Designing an antibody against the cold shock domain of LIN28B

A lone tryptophan sits beside a patch of phenylalanines on the cold shock domain of human Lin-28 homolog B, an RNA-binding protein. Here an antibody Fv is mutated against that surface. Every structure and binding effect below is computed, not measured.

Target: RGTGHCKWFNVRMGFGFISMINREGSPLDIPVDVFVHQSKLFMEGFRSLKEGEPVEFTFKKSSKGLESIRVTGP

Starting design: VH: EVQLVQSGAEVKKPGSSVKVSCKASGGTFSFYSISWVRQAPGQGLEWMGAIFRIVGGANYAQKFQGRVTITADESTSTAYMELSSLRSEDTAVYYCARGRASSMSLFYWGQGTLVTVSS VL: NFMLTQPHSVSESPGKTVTISCTRSSGNGGLKYVQWYQQRPGSAPTTVIYENSKRKSGVPDRFSGSIDSSSNSASLTISGLKTEDEADYYCQSFDKSLLYIVFGGGTKLTVL

Backbone model:
């Protein structure tokens, strides 16, 4: 589980990245990038994110890195 | 360290196509992109396009849309750039570069492939 | 998309400090995620700075990068100049809406 903010999200390509600043309830010294696909956005209205938008999310570690499973607003 | 090795120099006639390869070895990269960048003699760096491995899609600079195709073969860790309808102004050194998709950085660069287009 | 403007050339003496600017053309988006590349004559580019200010492994501490949101610009600063620093330097960012990489025009650094 983590919290952070949207680093950027591209609506046309349907993906982007989250900058995670808290992991498992602990602040991170260095933010960690987490991949987000539009299908994992669970929020009202458009399934997109704006740069800087605060988010709460769950994630998994895959062979490619950290991937969001479920992304919501605060 | 990731090491990128490109195919050798080519001499091409106008109107033909060229396909340059870029083989990666060593290390792993989280959510990487593979970009192709060219540099004409005495000129700056020009981005042609990229392929994003996580989503499998390619994105091309408007100038090259319709003439360039960027692909990748995961089984051989090799990316390809094909440029068609070659002209003399396409004479350049072509670089592949691998970097982080999250910042669109280019961390590792291939050695470059000279493509000369002449009559 | 936008353009990145760099001075065409800069020069300075060994031991001194030089700063190379990189200014984004007008627009609503701020300059973020700036990379800097060094290219020596006859060689492929190499990465010096990524993500505004982070040095790639093996790059000396005398290379530093910064960003100034108020002037929509980035800077590469090289202190303690050495003759081997003589090279072309390119800044780079990207257009988030198009996912296009944008390079500056390059700056030729001469160490006299």

The prefixes H: and L: mark the antibody's heavy and light chains, and unprefixed residues belong to the target. Numbering is sequential along each chain. Each mutant builds on the working design, the best so far, and only improvements carry forward.

Problem: H:Ser30 hydrogen-bonds to the Lys64 backbone, and L:Tyr33 rests against Lys7. Would H:S30G/L:Y33W bind more weakly or more strongly?

Solution: Probably neither; the prediction is roughly equal. Glycine loses the hydrogen bond, while tryptophan still meets Lys7. A new salt bridge from H:Arg100 to Asp33 may compensate.

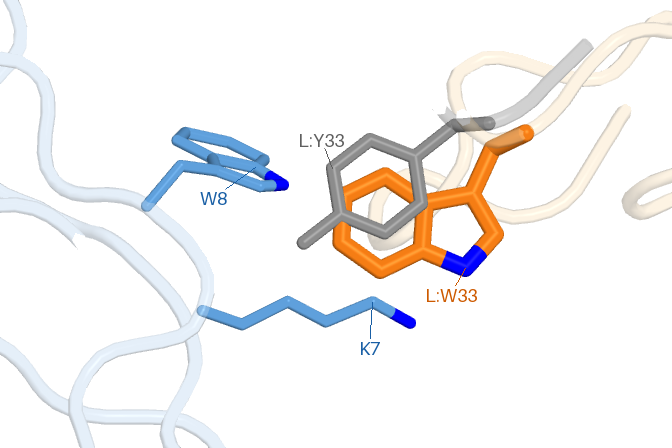
L:Y33W near Lys7 and Trp8, with the old side chain gray, the new one orange and target residues blue. The close-ups each come from a single predicted structure, whose polar contacts are dashed; only those that persist from model to model count as bonds in the text.

Problem: H:Phe31 lies against Phe17, Phe35 and the stretch from Lys64 to Glu67, and L:Ser97 makes a backbone hydrogen bond to Asn10. Is H:F31P/L:S97D a better binder?

Solution: No, it is predicted to be on par. Proline keeps both rings but leaves that stretch. New backbone bonds, from L:Asp97 to Arg12 and H:Phe29 to Leu66, may offset the loss.

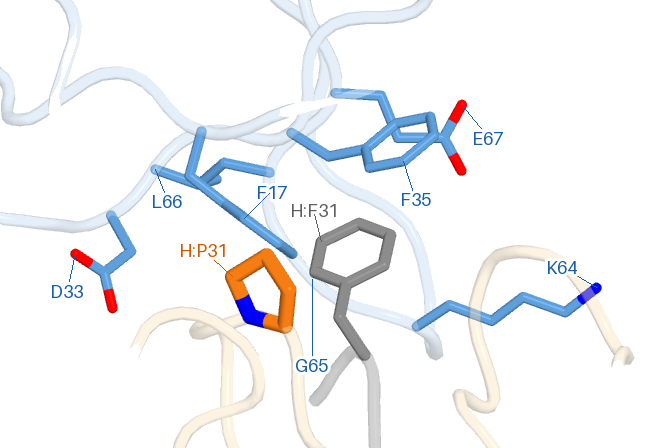
H:F31P with Phe17, Asp33, Phe35 and Lys64.

Problem: H:S30G/H:F31M replaces two residues that hydrogen-bond to the Lys64 backbone. Better, worse or equivalent?

Solution: Equivalent, as modelled. Methionine retains its backbone bond and most of the packing, suggesting that a flexible hydrophobic side chain can stand in for the ring.

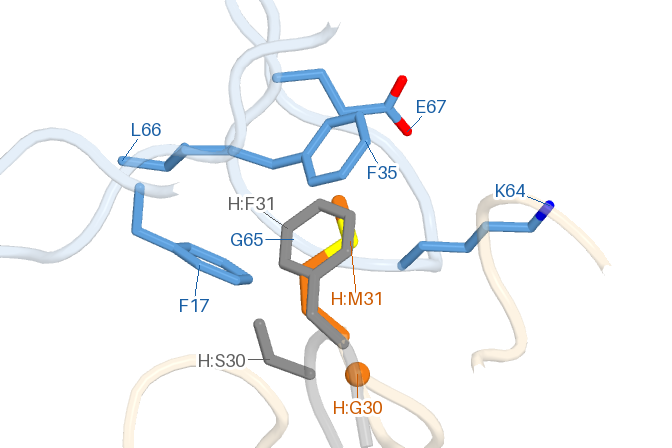
H:S30G/H:F31M beside Phe17, Phe35 and Lys64.

Problem: H:S30W/H:F31Y/L:L99P changes the same pair, plus a leucine nestled among Trp8, Asn10, Met13 and Phe15. Would this be a step backward?

Solution: Yes, predicted binding worsens. Tyrosine adds a hydrogen bond to Ser62, but tryptophan only grazes Lys64, and proline loses Trp8 and Phe15. Uncovering those rings is a plausible cause.

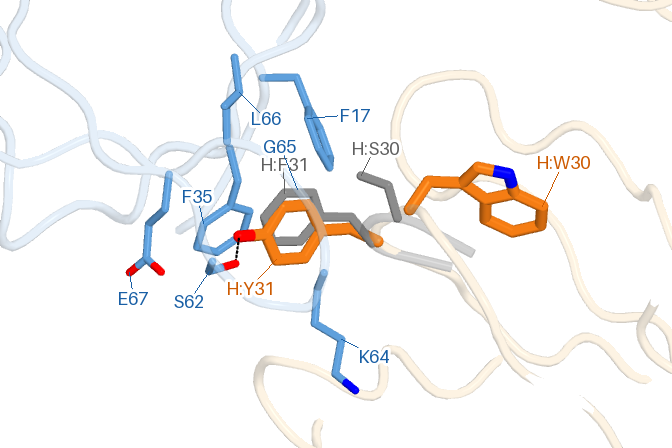
H:S30W/H:F31Y near Phe17, Phe35, Ser62 and Lys64.

Problem: H:Ser30 bonds to Lys64, H:Ile54 touches Phe35 and Lys64, and H:Ser102 lies on Phe17 while hydrogen-bonding to Trp8 and Asp33. Does H:S30M/H:I54D/H:S102E bind more tightly?

Solution: No, less tightly, by prediction. Methionine loses serine's bond, aspartate trades Phe35 for a salt bridge with Lys64, and glutamate brings negative charge up to Asp33. Repulsion and lost packing probably outweigh the bridge.

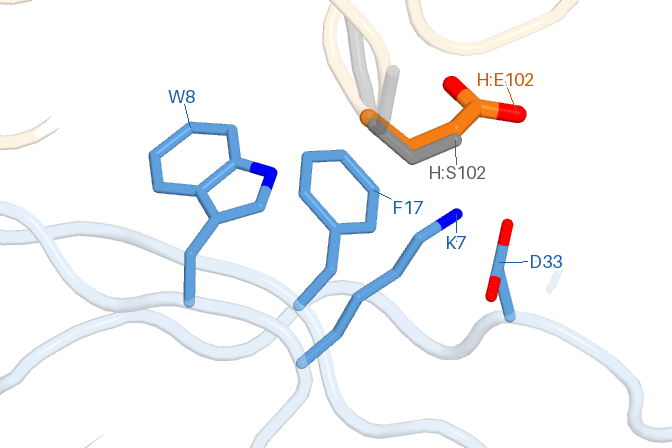
H:S102E among Lys7, Trp8, Phe17 and Asp33.

Problem: H:Ile54 spans Phe35 and Lys64, while H:Ala101 touches Phe17. Would H:I54V/H:A101L bind more weakly or more strongly?

Solution: Slightly more strongly, the model suggests, and this becomes the working design. Valine keeps only Phe35, but leucine reaches both Phe15 and Phe17, likely burying more of the aromatic patch.

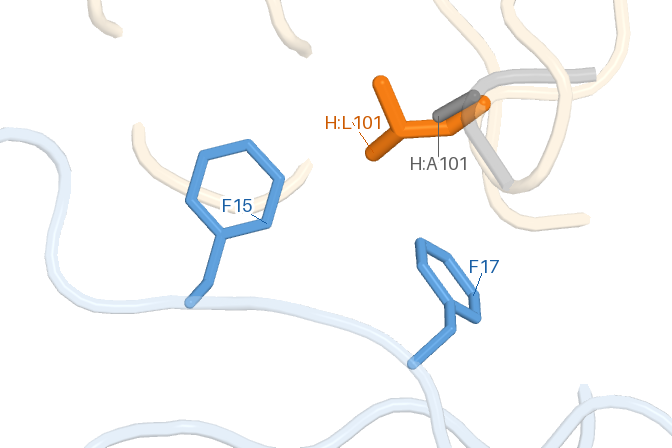
H:A101L beside Phe15 and Phe17.

Problem: L:Lys32 and L:Lys96 both form salt bridges with the target's Glu51, and the latter also contacts Trp8 and Asn10. Is L:K32R/L:K96Y a better binder?

Solution: No, the predictions are level. Arginine preserves its bridge, while tyrosine gives up Glu51 but holds Trp8 and Asn10. A new bridge between L:Glu51 and Lys7 may balance the loss.

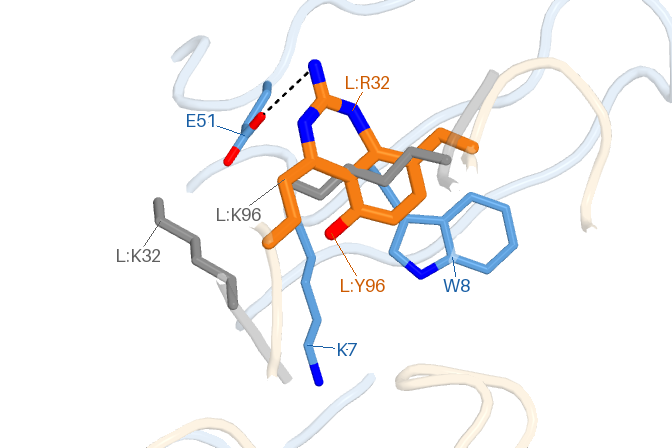
L:K32R/L:K96Y with the target's Lys7, Trp8 and Glu51.

Problem: H:Phe31 contacts Phe17, Phe35, Lys64, Gly65 and Glu67, whereas H:Arg100 has no lasting partner on the target. Is H:F31I/H:R100K better, worse or equivalent?

Solution: Slightly better in the computation, so both mutations carry forward. Isoleucine lets go of Gly65 and Glu67, while lysine forms a salt bridge with Asp33 that may more than repay the loss.

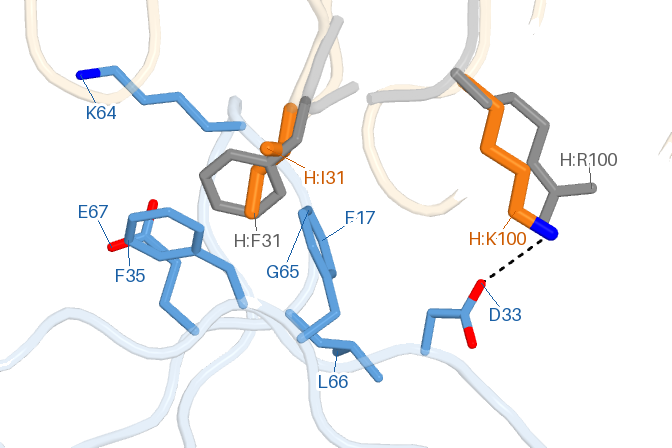
H:F31I/H:R100K near Phe17, Asp33, Phe35 and Lys64.

Problem: H:Ser30 now only brushes Lys64 and Gly65, H:Ile31 meets Phe17, Phe35 and Lys64, and L:Tyr33 leans on Lys7. Would H:S30G/H:I31F/L:Y33L be a step backward?

Solution: No, a predicted step forward, and the new working design. Phenylalanine regains Gly65 and Glu67, leucine keeps Lys7, and glycine skims Lys64. Fuller packing may help, though the three effects cannot be separated.

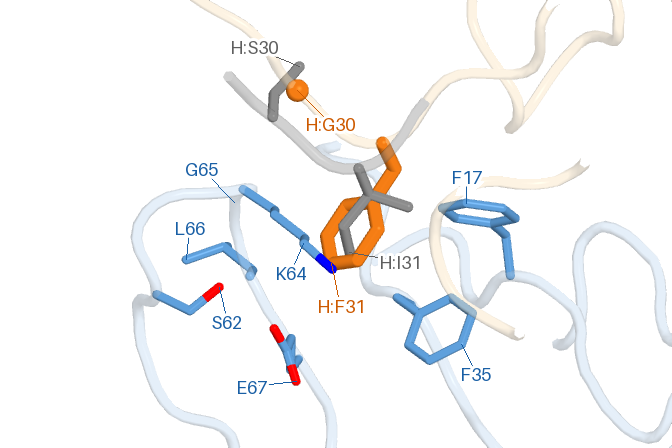
H:S30G/H:I31F with Phe17, Phe35 and Lys64 through Glu67.

Problem: H:Gly30 skims Lys64, H:Val54 touches Phe35, and H:Ser102 hydrogen-bonds to Trp8 and Asp33. Does H:G30R/H:V54N/H:S102F bind more tightly?

Solution: No, predicted binding is far weaker. Arginine settles against Lys64, but asparagine leaves Phe35 and H:Phe102 cannot hydrogen-bond to Asp33. H:Phe31 also loses packing against Phe17, Lys64 and Gly65, so the added bulk may be displacing neighbouring contacts.

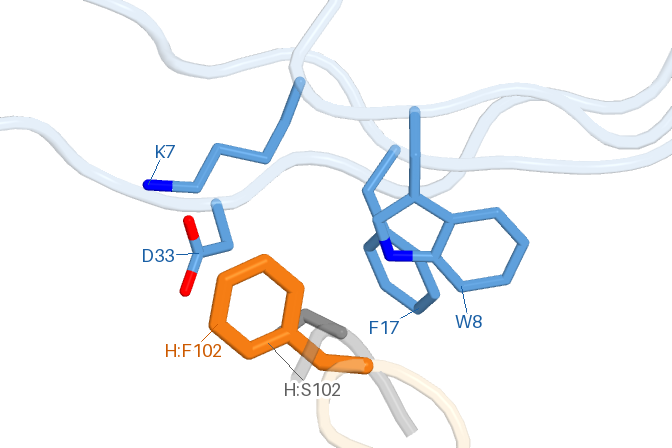
H:S102F among Lys7, Trp8, Phe17 and Asp33.

Problem: H:Gly30 hardly reaches Lys64, and H:Val55 sits on Phe15. Would H:G30T/H:V55L bind more weakly or more strongly?

Solution: Probably neither; the modelled result is about the same. Threonine hydrogen-bonds to the Lys64 backbone and leucine adds His37, but L:Lys96 slips off Trp8. The gains and the loss may cancel.

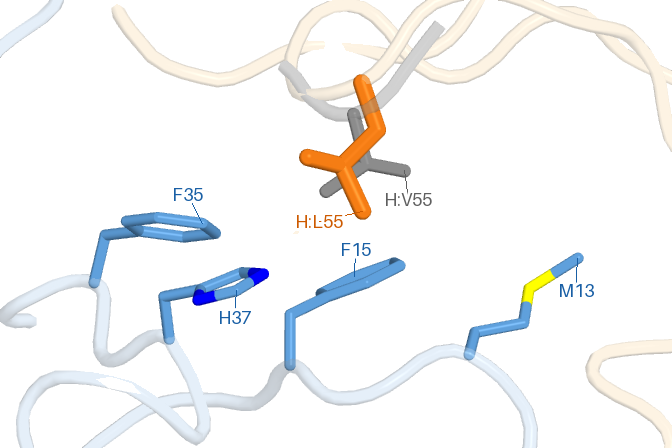
H:V55L near Met13, Phe15, Phe35 and His37.

Problem: H:Phe31 covers Phe17 and Phe35 and pairs its backbone with Lys64, while L:Phe94 lies against Trp8. Is H:F31P/L:F94M a better binder?

Solution: No, it is expected to be poorer. Methionine still touches Trp8, but proline loses Phe35, Glu67 and the backbone bond. The earlier proline mutant keeps Phe35 and holds level, so losing that contact, or the ring beside Trp8, may matter.

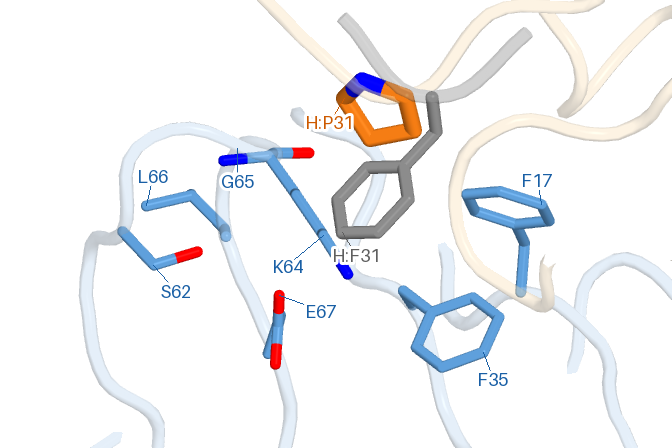
H:F31P beside Phe17, Phe35, Lys64 and Glu67.

Problem: H:Leu101 covers Phe15 and Phe17, and L:Leu33 touches Lys7. Is H:L101I/L:L33Y better, worse or equivalent?

Solution: Slightly worse, as computed. Both positions keep their partners, and isoleucine adds Trp8 as L:Lys96 loses it. The contacts offer no clear explanation.

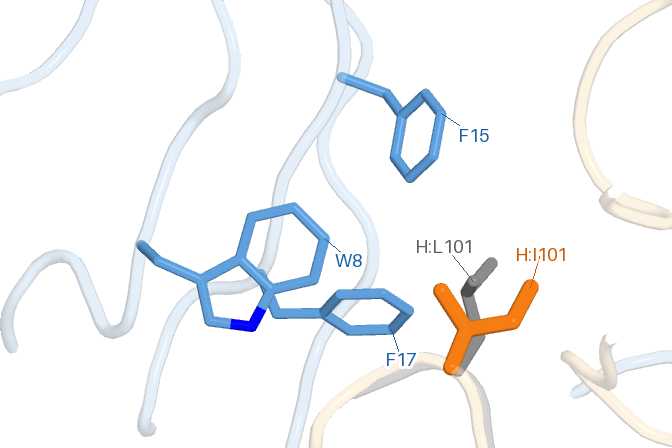
H:L101I with Trp8, Phe15 and Phe17.

Problem: H:Tyr32 and L:Asn28 make no consistent contact with the target, and L:Ser97 bonds to Asn10 through its backbone. Would H:Y32D/L:N28D/L:S97D be a step backward?

Solution: No, predicted binding improves, and all three mutations stay. Their contacts are unchanged and do not explain the gain. The added negative charge might attract Lys7, Arg12 and Lys64 from a distance.

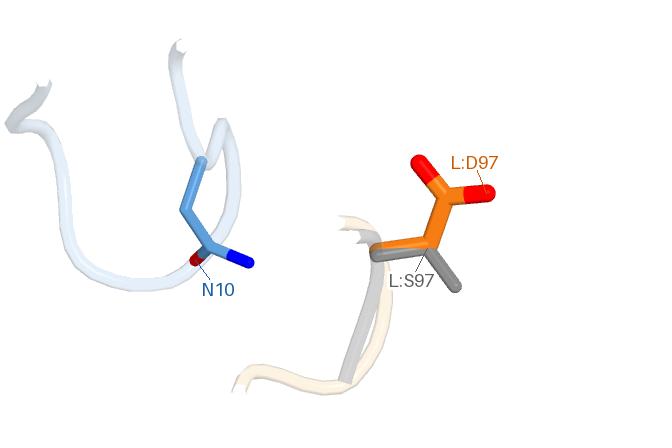
L:S97D beside Asn10.

That mutant is the best overall, predicted to bind far better than the start. It carries H:S30G/H:Y32D/H:I54V/H:R100K/H:A101L and L:N28D/L:Y33L/L:S97D.

Final design: VH: EVQLVQSGAEVKKPGSSVKVSCKASGGTFGFDSISWVRQAPGQGLEWMGAIFRVVGGANYAQKFQGRVTITADESTSTAYMELSSLRSEDTAVYYCARGKLSSMSLFYWGQGTLVTVSS VL: NFMLTQPHSVSESPGKTVTISCTRSSGDGGLKLVQWYQQRPGSAPTTVIYENSKRKSGVPDRFSGSIDSSSNSASLTISGLKTEDEADYYCQSFDKDLLYIVFGGGTKLTVL

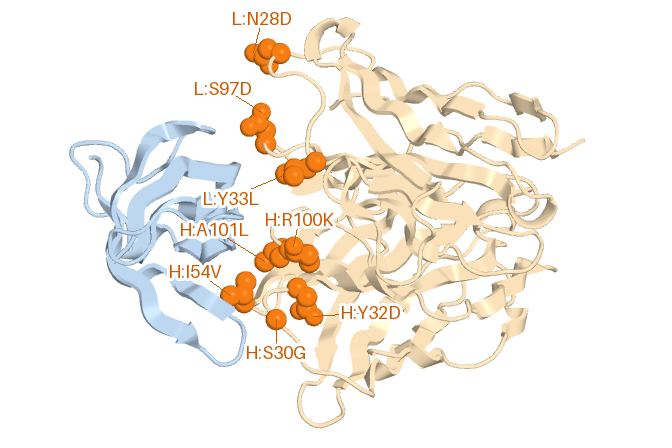
The final complex, with the target pale blue, the antibody pale orange and side chains that differ from the start as orange spheres.

The predictions favor hydrophobic cover for the target's aromatic patch. H:Phe31 and H:Val54 cover Phe35, H:Leu101 spans Phe15 and Phe17, H:Phe52 and H:Val55 meet Phe15, and L:Phe94 and L:Leu99 pack against Trp8. Around that core, the favored design has a small hydrogen-bonding residue, H:Ser102, at Asp33, with L:Leu33 on Lys7 and L:Lys32 opposite Glu51. Backbone bonds from L:Lys96 through L:Leu98 hold Asn10 and Arg12, and aspartates at the rim appear helpful as a group.

The predictions disfavor mutants that make H:Ser102 acidic or bulky, make H:Val54 polar, or turn L:Leu99 into proline, though none of these changes is tested alone. Extra contacts do not reliably improve predicted binding, and keeping the rings covered seems the safer guide.